# Mutating a nanobody against a YjgF-like protein

The target was a YjgF-like protein from Saccharomycetales. Its site consisted mostly of loops, bordered by helices and strands.

Target sequence: MSNTIEKLSWGSIGKSEHPLLAPAYSFENLVYTSGSIGANEDGTFPPTAAAQAENAIKGLQKVLQAAGSDLDMVLKVLLFVNKSEDAAAVNAVYKKYFPSMPGRSCILVGFPNPEILVELECVAVKKSKAKL

Starting nanobody (VHH): QVQLVESGGGLVQAGGSLRLSCVVSGSISSFSILGWYRQAPGKQRELVAAIIGETDTVYVDSVKGRFTISKDNAKKTVYLQMNSLKPEDTADYFCNLKYWSLGSPEVWGQGTQVTVSS

Predicted complex (target, then binder):
Amino acid sequence: MSNTIEKLSWGSIGKSEHPLLAPAYSFENLVYTSGSIGANEDGTFPPTAAAQAENAIKGLQKVLQAAGSDLDMVLKVLLFVNKSEDAAAVNAVYKKYFPSMPGRSCILVGFPNPEILVELECVAVKKSKAKL
Amino acid sequence: QVQLVESGGGLVQAGGSLRLSCVVSGSISSFSILGWYRQAPGKQRELVAAIIGETDTVYVDSVKGRFTISKDNAKKTVYLQMNSLKPEDTADYFCNLKYWSLGSPEVWGQGTQVTVSS
């Protein structure tokens, strides 16, 4: 039984080292990600929660893939939405990427940057090399 | 849209000091992490120092006790005071902005060259 934890490097997703957090940690076959927000590559935020949700989920997928997982291996999602009126649009995007319907909490929150409308994080399982 | 402009690089003798400045234009928030990175020829860009939020600082071990990062919110300027400079500090120095989340943008300045002669 191993107690080894594994930090995913920022370099593995083509990013520079972050001084506060890692993209994800793994313990055994479990992957725990940081929260993902939906900024564009140029540093701007899309004006809609739906567009931000799409960007945030794609960023999360990149982290999961670098950790040996993917969106179809997610067990649990924490979804943070700023405005209740955005929830339906965010859920419409969410359904496209999470057809497996993992366990989920969806919470209304304030963000320190008012341009942020959505953030999510997840726990996932690494893909097995062994056949079942 | 955020832009970062570095200045203050140059040639300095070993043991000397230099102060780098990075002027931030555009909107920044308390959710920001402002930092200095450096890249020597043929090497990967590495973190040197960062300010997280208002006062929390991080330094790479090779510069602890010699470099000090600070900021002036009124001037929207981040500083790197570099003391006791060594030839191995020779690099291009880049100002950077990140947020506290995965998927945050990375905003870079154009860089400023520091050369430390022996």
């Amino acid at each position: 039984m191993s107690n080894t934890i594994e930090k995913l490097s920022w370099g593995s997703i083509g990013k520079s080292e972050h001084p506060l957090l890692a993209p994800a940690y793994s313990f055994e076959n479990l992957v725990y990600t940081s929260g993902s927000i939906g900024a564009n590559e140029d540093g701007t935020f899309p004006p809609t929660a739906a567009a931000q949700a799409e960007n945030a989920i794609k960023g999360l997928q990149k982290v999961l893939q670098a950790a040996g997982s993917d969106l179809d291996m997610v067990l649990k999602v924490l979804l943070f939405v700023n405005k209740s009126e955005d929830a339906a649009a965010v859920n419409a995007v969410y359904k496209k990427y999470f057809p497996s319907m993992p366990g989920r909490s969806c919470i209304l929150v304030g963000f320190p940057n008012p341009e942020i409308l959505v953030e999510l994080e997840c726990v996932a399982v690494k893909k097995s090399k062994a056949k079942l | 849209q955020v832009q970062l402009v570095e200045s203050g690089g140059g040639l300095v003798q070993a043991g000397g000091s230099l102060r780098l400045s990075c002027v931030v234009s555009g909107s920044i928030s308390s959710f920001s992490i402002l930092g200095w990175y450096r890249q020597a020829p043929g090497k990967q860009r590495e973190l040197v120092a960062a300010i997280i939020g208002e006062t929390d600082t991080v330094y790479v071990d090779s510069v602890k006790g010699r470099f000090t990062i600070s900021k002036d919110n009124a001037k929207k300027t981040v500083y790197l005071q570099m003391n006791s400079l060594k030839p191995e500090d020779t690099a291009d120095y880049f100002c950077n902005l990140k947020y506290w989340s995965l998927g945050s943008p990375e905003v870079w300045g154009q860089g400023t060259q520091v050369t430390v002669s022996s």

Residues were numbered sequentially along each chain, without an antibody numbering scheme. Nothing was measured: the structures were predicted, and every effect came from comparing computed interfaces.

At the start, the binder's Ile33, Leu47, Ala50, Ile52 and Val58 surrounded the target's Pro19, while CDR3 reached from the target's Lys15–Leu20 loop to its Ser34–Phe45 stretch. Each mutant was built on the working design, the best so far, and compared with it.

## CDR3 and the CDR2 flank

Val58→Thr/Tyr99→Leu/Leu102→Pro/Pro105→Glu left the predicted hold on the target much looser, and the mutant was discarded. No reliable pose emerged. Previously, Val58 had touched the target's Pro19, Tyr99 its Phe45, and Pro105 its Ala39 and Gly43, while Leu102 had made backbone hydrogen bonds with its Gly35 and Ile37. Proline lacks an amide hydrogen and could have disrupted that pairing, but no mutation could be blamed individually.

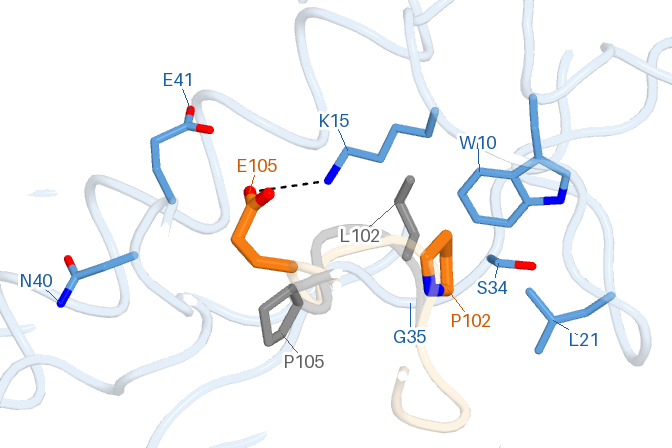
Leu102→Pro and Pro105→Glu near the target's Trp10, Ser34, Gly35 and Glu41, with old side chains gray, new ones orange and target residues blue. In every panel, a dashed line is a polar contact in that particular model; the text goes by what most predictions agree on, which may be fewer bonds.

Trp100→Ser probably improved binding in the model, and was kept. The CDR3 tryptophan had rested on the target's Leu20, whereas serine only grazed His18, Leu20 and Leu21. The binder's Ile52 also lost touch with the target's Pro19. These losses did not explain the gain, though a smaller residue may have let the loop settle more comfortably.

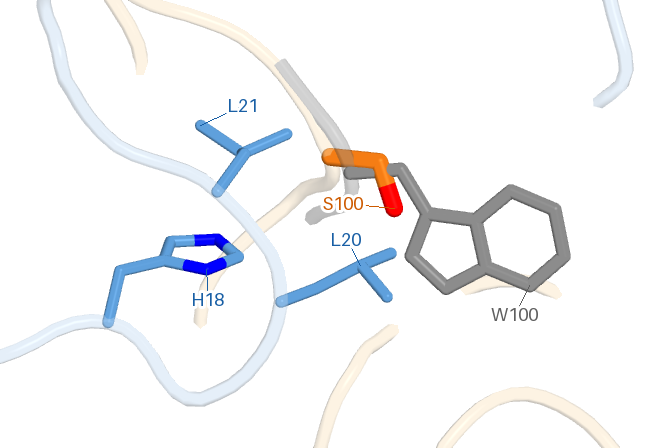
Trp100→Ser beside the target's His18, Leu20 and Leu21.

With Leu102→Ile, the binder was predicted to bind more avidly, and this became the working design. Isoleucine retained both backbone hydrogen bonds and the packing against the target's Pro23, Ser34, Gly35, Ser36 and Val63. Contact with its Trp10 disappeared, as did the bond from the binder's Ser101 to its Glu119. Isoleucine's shape may simply have suited this pocket better.

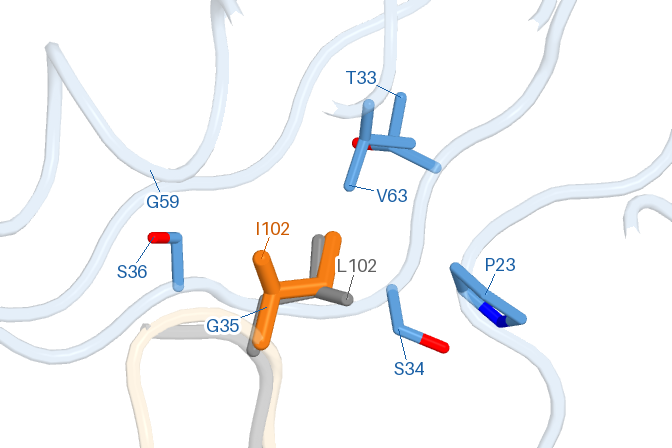
Leu102→Ile among the target's Pro23, Ser34, Gly35, Ser36 and Val63.

Binding was evaluated for Tyr99→Arg, which hurt it badly in the model and was dropped. The backbone hydrogen bond to the target's His18 survived, and the binder's Ser101 regained Glu119, but arginine did not reproduce the ring's packing on the target's Ile37 and Phe45. That hydrophobic patch apparently suited an aromatic face better than a flexible, charged chain.

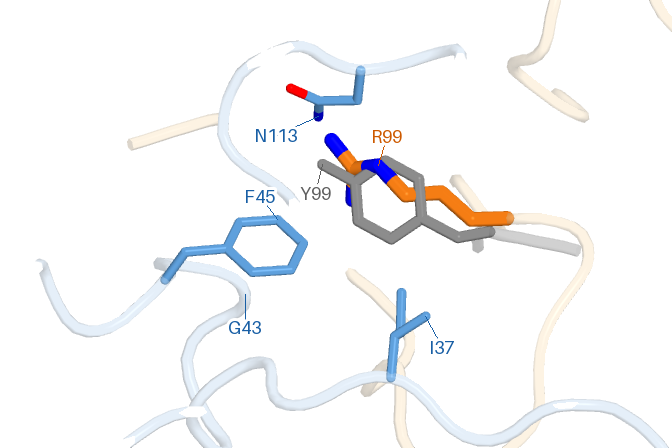
Tyr99→Arg near the target's Ile37 and Phe45.

Upon Ala50→Gly/Ile52→Val/Lys98→Val/Pro105→Leu, the complex was predicted to form far less readily, so none was retained. In CDR2, Gly50 largely gave up alanine's contact with the target's Pro19, while Val52 still reached Leu20. In CDR3, Val98 touched the target's His18 and Pro19 but could not make lysine's hydrogen bond to Ser16. Leu105 kept only Gly43 of proline's three target partners, losing Ala39 and Glu41. Any of these losses could have contributed.

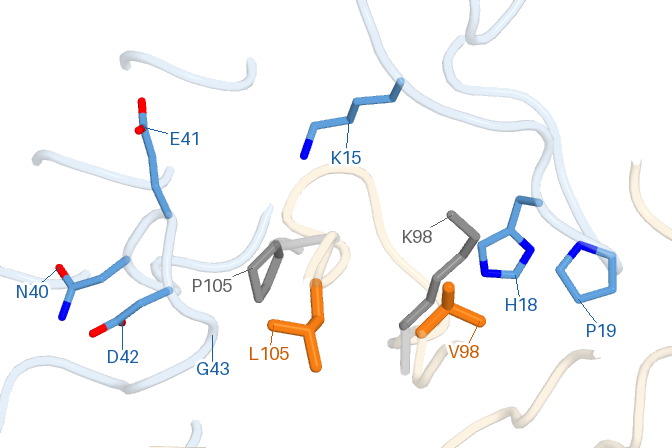
Pro105→Leu and Lys98→Val with the target's His18, Pro19, Glu41 and Gly43.

## The CDR3 turn, positions 103–105

The Ser104→Gly form was computed to grip the target about as tightly, and serine stayed. Its backbone had hydrogen-bonded to the target's Lys15, whereas glycine merely brushed Lys15, Ile37 and Ala39. That bond seemed dispensable, at least with a flexible residue here.

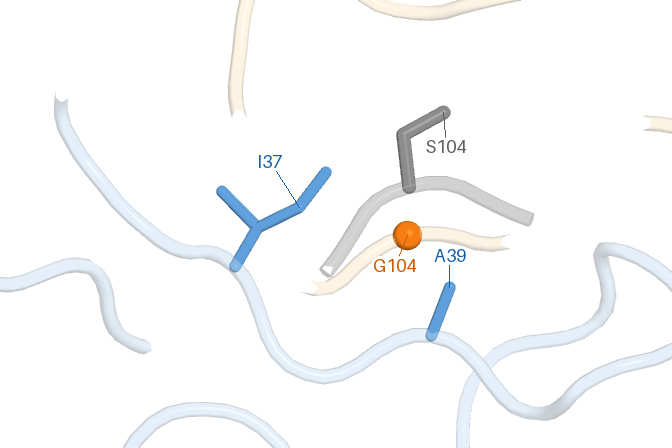
Ser104→Gly beside the target's Ile37 and Ala39.

Pro105→Lys left the modelled hold far looser and was rejected. Lysine lay against the target's Glu41 and hydrogen-bonded to its backbone, but abandoned Ala39 and Gly43. The binder's Tyr99 also came off the target's Ile37 and Phe45, and its Ile33 off Leu20. Such scattered losses suggested that proline's rigid ring helped set the shape of CDR3.

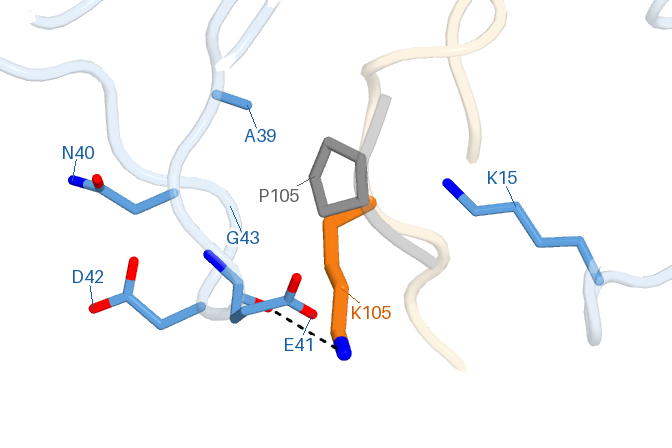
Pro105→Lys near the target's Ala39, Glu41 and Gly43.

Ser104→Arg probably impaired predicted binding severely, and was also set aside. Arginine formed a salt bridge with the target's Glu41, but lost the backbone bond to Lys15 and brought a positive charge close to that lysine. Repulsion or bulk may have outweighed the new ion pair.

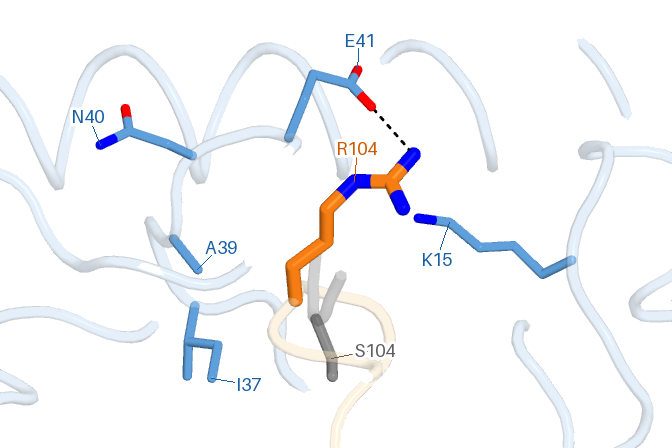
Ser104→Arg with the target's Lys15 and Glu41.

With Gly103→Asn, the binder was expected to bind more avidly, and the mutation was carried forward. Glycine had only skimmed the target. Asparagine packed against the target's Ser36 and Gly59 and hydrogen-bonded to the backbone of Ile37 and Asn55, plausibly giving exposed polar groups a partner. The binder's Tyr99 gained contacts with the target's Ala39 and Gly43, and Ser101 bonded to the Gly35 backbone, although Pro105 left Ala39 and Glu106 stopped packing against Ser16.

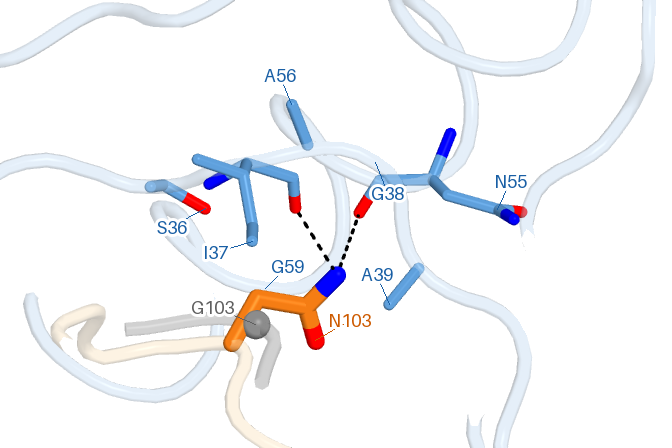
Gly103→Asn among the target's Ser36, Ile37, Asn55 and Gly59.

## Around the target's Lys15–Leu20 loop

Lys98→Gln was evaluated next and hurt computed binding, so lysine remained. It had hydrogen-bonded to the target's Ser16 and leaned on His18, while the shorter, neutral glutamine made only glancing contact with Glu17, His18 and Pro19. The binder's Ile33 also lost the target's Pro19, and Tyr99 lost Ala39 and Gly43. Lysine's reach seemed useful in this setting.

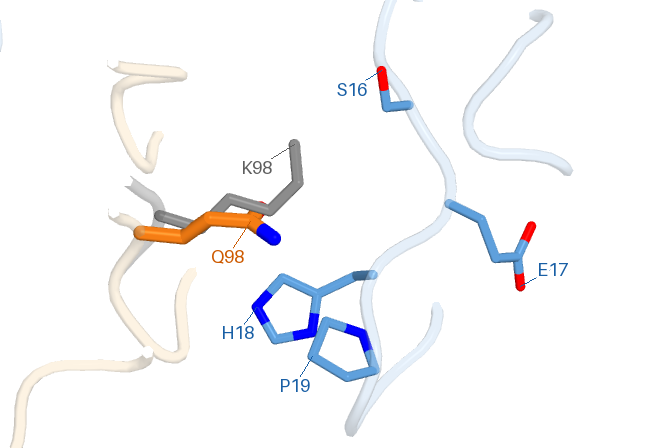
Lys98→Gln beside the target's Ser16, Glu17, His18 and Pro19.

Upon Ser104→Ala, the modelled complex formed less readily, and the mutant was dropped. Alanine traded the backbone bond to the target's Lys15 for packing on Ile37. The binder's Tyr99 shifted from the target's Ala39 and Gly43 to a hydrogen bond with Asn113. Glycine had lost the Lys15 bond without penalty, so a changed loop conformation was a likelier cause.

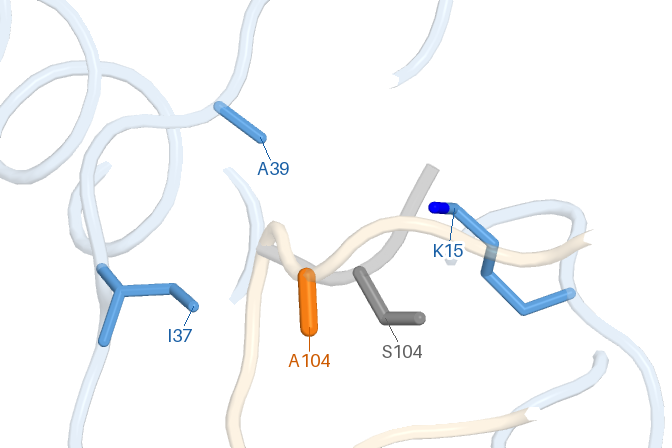
Ser104→Ala near the target's Lys15, Ile37 and Ala39.

The Ile52→Leu form gripped less tightly in the prediction and was not kept. Both CDR2 side chains packed against the target's Leu20, so the contacts offered no explanation.

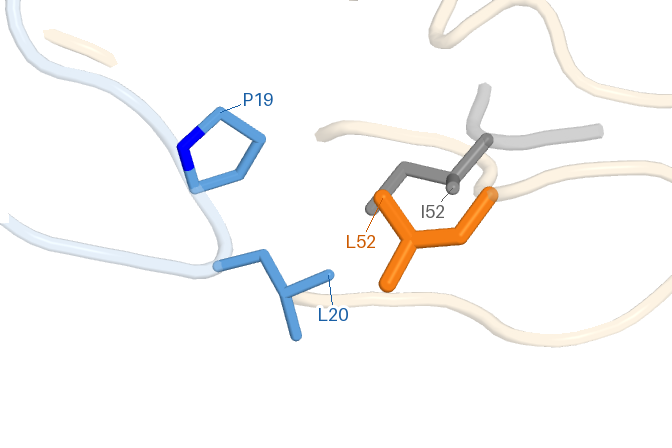
Ile52→Leu beside the target's Pro19 and Leu20.

## CDR1 and CDR3

Phe31→Trp/Ser100→Gly/Ser104→Gly/Pro105→Leu left the predicted hold much looser and was discarded. In CDR1, Trp31 kept the target's Pro112 but lost Asn113. Gly100, like serine, scarcely met the target. Gly104 lost the bond to the target's Lys15, Leu105 kept Gly43 but lost Glu41, and the binder's Tyr99 withdrew from Ala39 and Gly43. Replacing proline while adding two glycines may have made CDR3 too flexible, though the effects could not be separated.

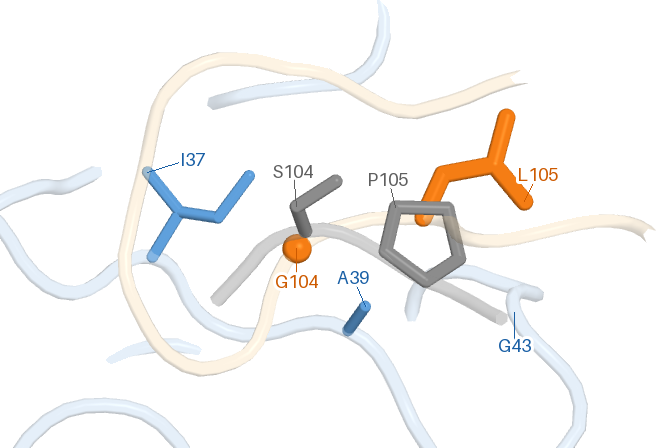
Pro105→Leu and Ser104→Gly near the target's Ile37, Ala39 and Gly43, with the old binder laid onto the new pose.

Ser29→Gln/Ser32→Asn/Lys98→Gln/Asn103→Gly probably improved modelled binding, and became the working design. Gln29 lost serine's contact with the target's Asn113, and position 32 had no stable partner before or after. Gln98 kept the target's His18 without bonding to Ser16, and Gly103 surrendered asparagine's hydrogen bonds. Elsewhere, the binder's Phe31 gained the target's Pro114, Tyr37 packed against Ser16, and Tyr99 moved from Ala39 and Gly43 to Asn113. Gln98 alone had been unfavorable and Asn103 favorable, so the combination may have reseated the binder, with no single mutation earning the credit.

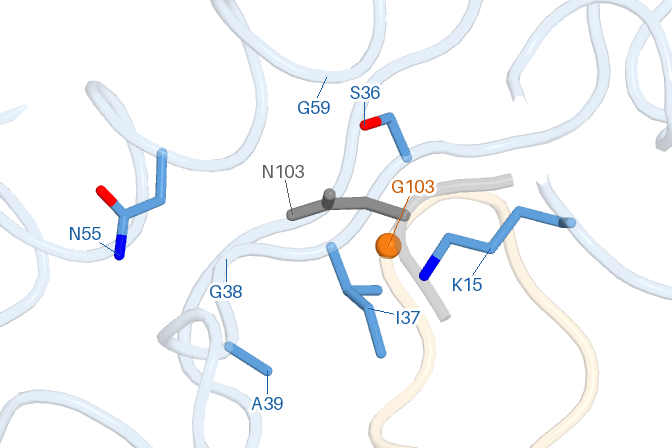
Asn103→Gly near the target's Ser36, Ile37, Asn55 and Gly59.

With Ile102→Val, the binder was predicted to bind less avidly, and isoleucine stayed. Valine preserved both backbone hydrogen bonds and touched the target's Trp10, but no longer packed against Ser34, Gly35 or Gly59. One carbon smaller, it probably underfilled the pocket.

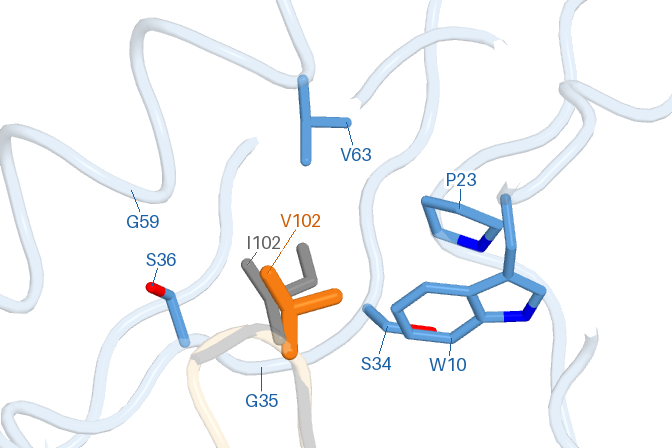
Ile102→Val among the target's Trp10, Pro23, Ser34, Gly35, Gly59 and Val63.

## The whole interface

The best design carried Ser29→Gln/Ser32→Asn/Lys98→Gln/Trp100→Ser/Leu102→Ile. It was predicted to bind far better than the starting nanobody, with a confidently modelled interface.

Final sequence: QVQLVESGGGLVQAGGSLRLSCVVSGSIQSFNILGWYRQAPGKQRELVAAIIGETDTVYVDSVKGRFTISKDNAKKTVYLQMNSLKPEDTADYFCNLQYSSIGSPEVWGQGTQVTVSS

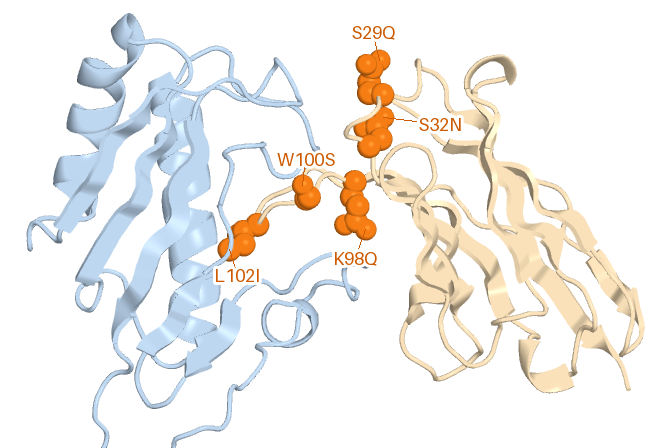
The final complex, with the target pale blue, the binder pale orange and side chains differing from the start as orange spheres.

The predictions favored a CDR3 anchored by Ile102, in preference to leucine or valine, filling the target's pocket between Pro23, Ser34–Ser36, Gly59 and Val63 and pairing its backbone with Gly35 and Ile37. They also favored an aromatic Tyr99 against the target's Ile37, a rigid Pro105 against Ala39 and Gly43, serine over tryptophan at 100, and serine or glycine at 104. The best residues at 98 and 103 appeared to depend on the rest of the binder.

Outside CDR3, the favored design covered the target's Pro19 and Leu20 with hydrophobic Ile33, Leu47, Ala50 and Ile52, and laid Phe31 against its Pro112–Pro114 loop. The predictions argued against leucine at 52, alanine at 104, and long, positive side chains at 99, 104 or 105, even when these reached the target's Glu41.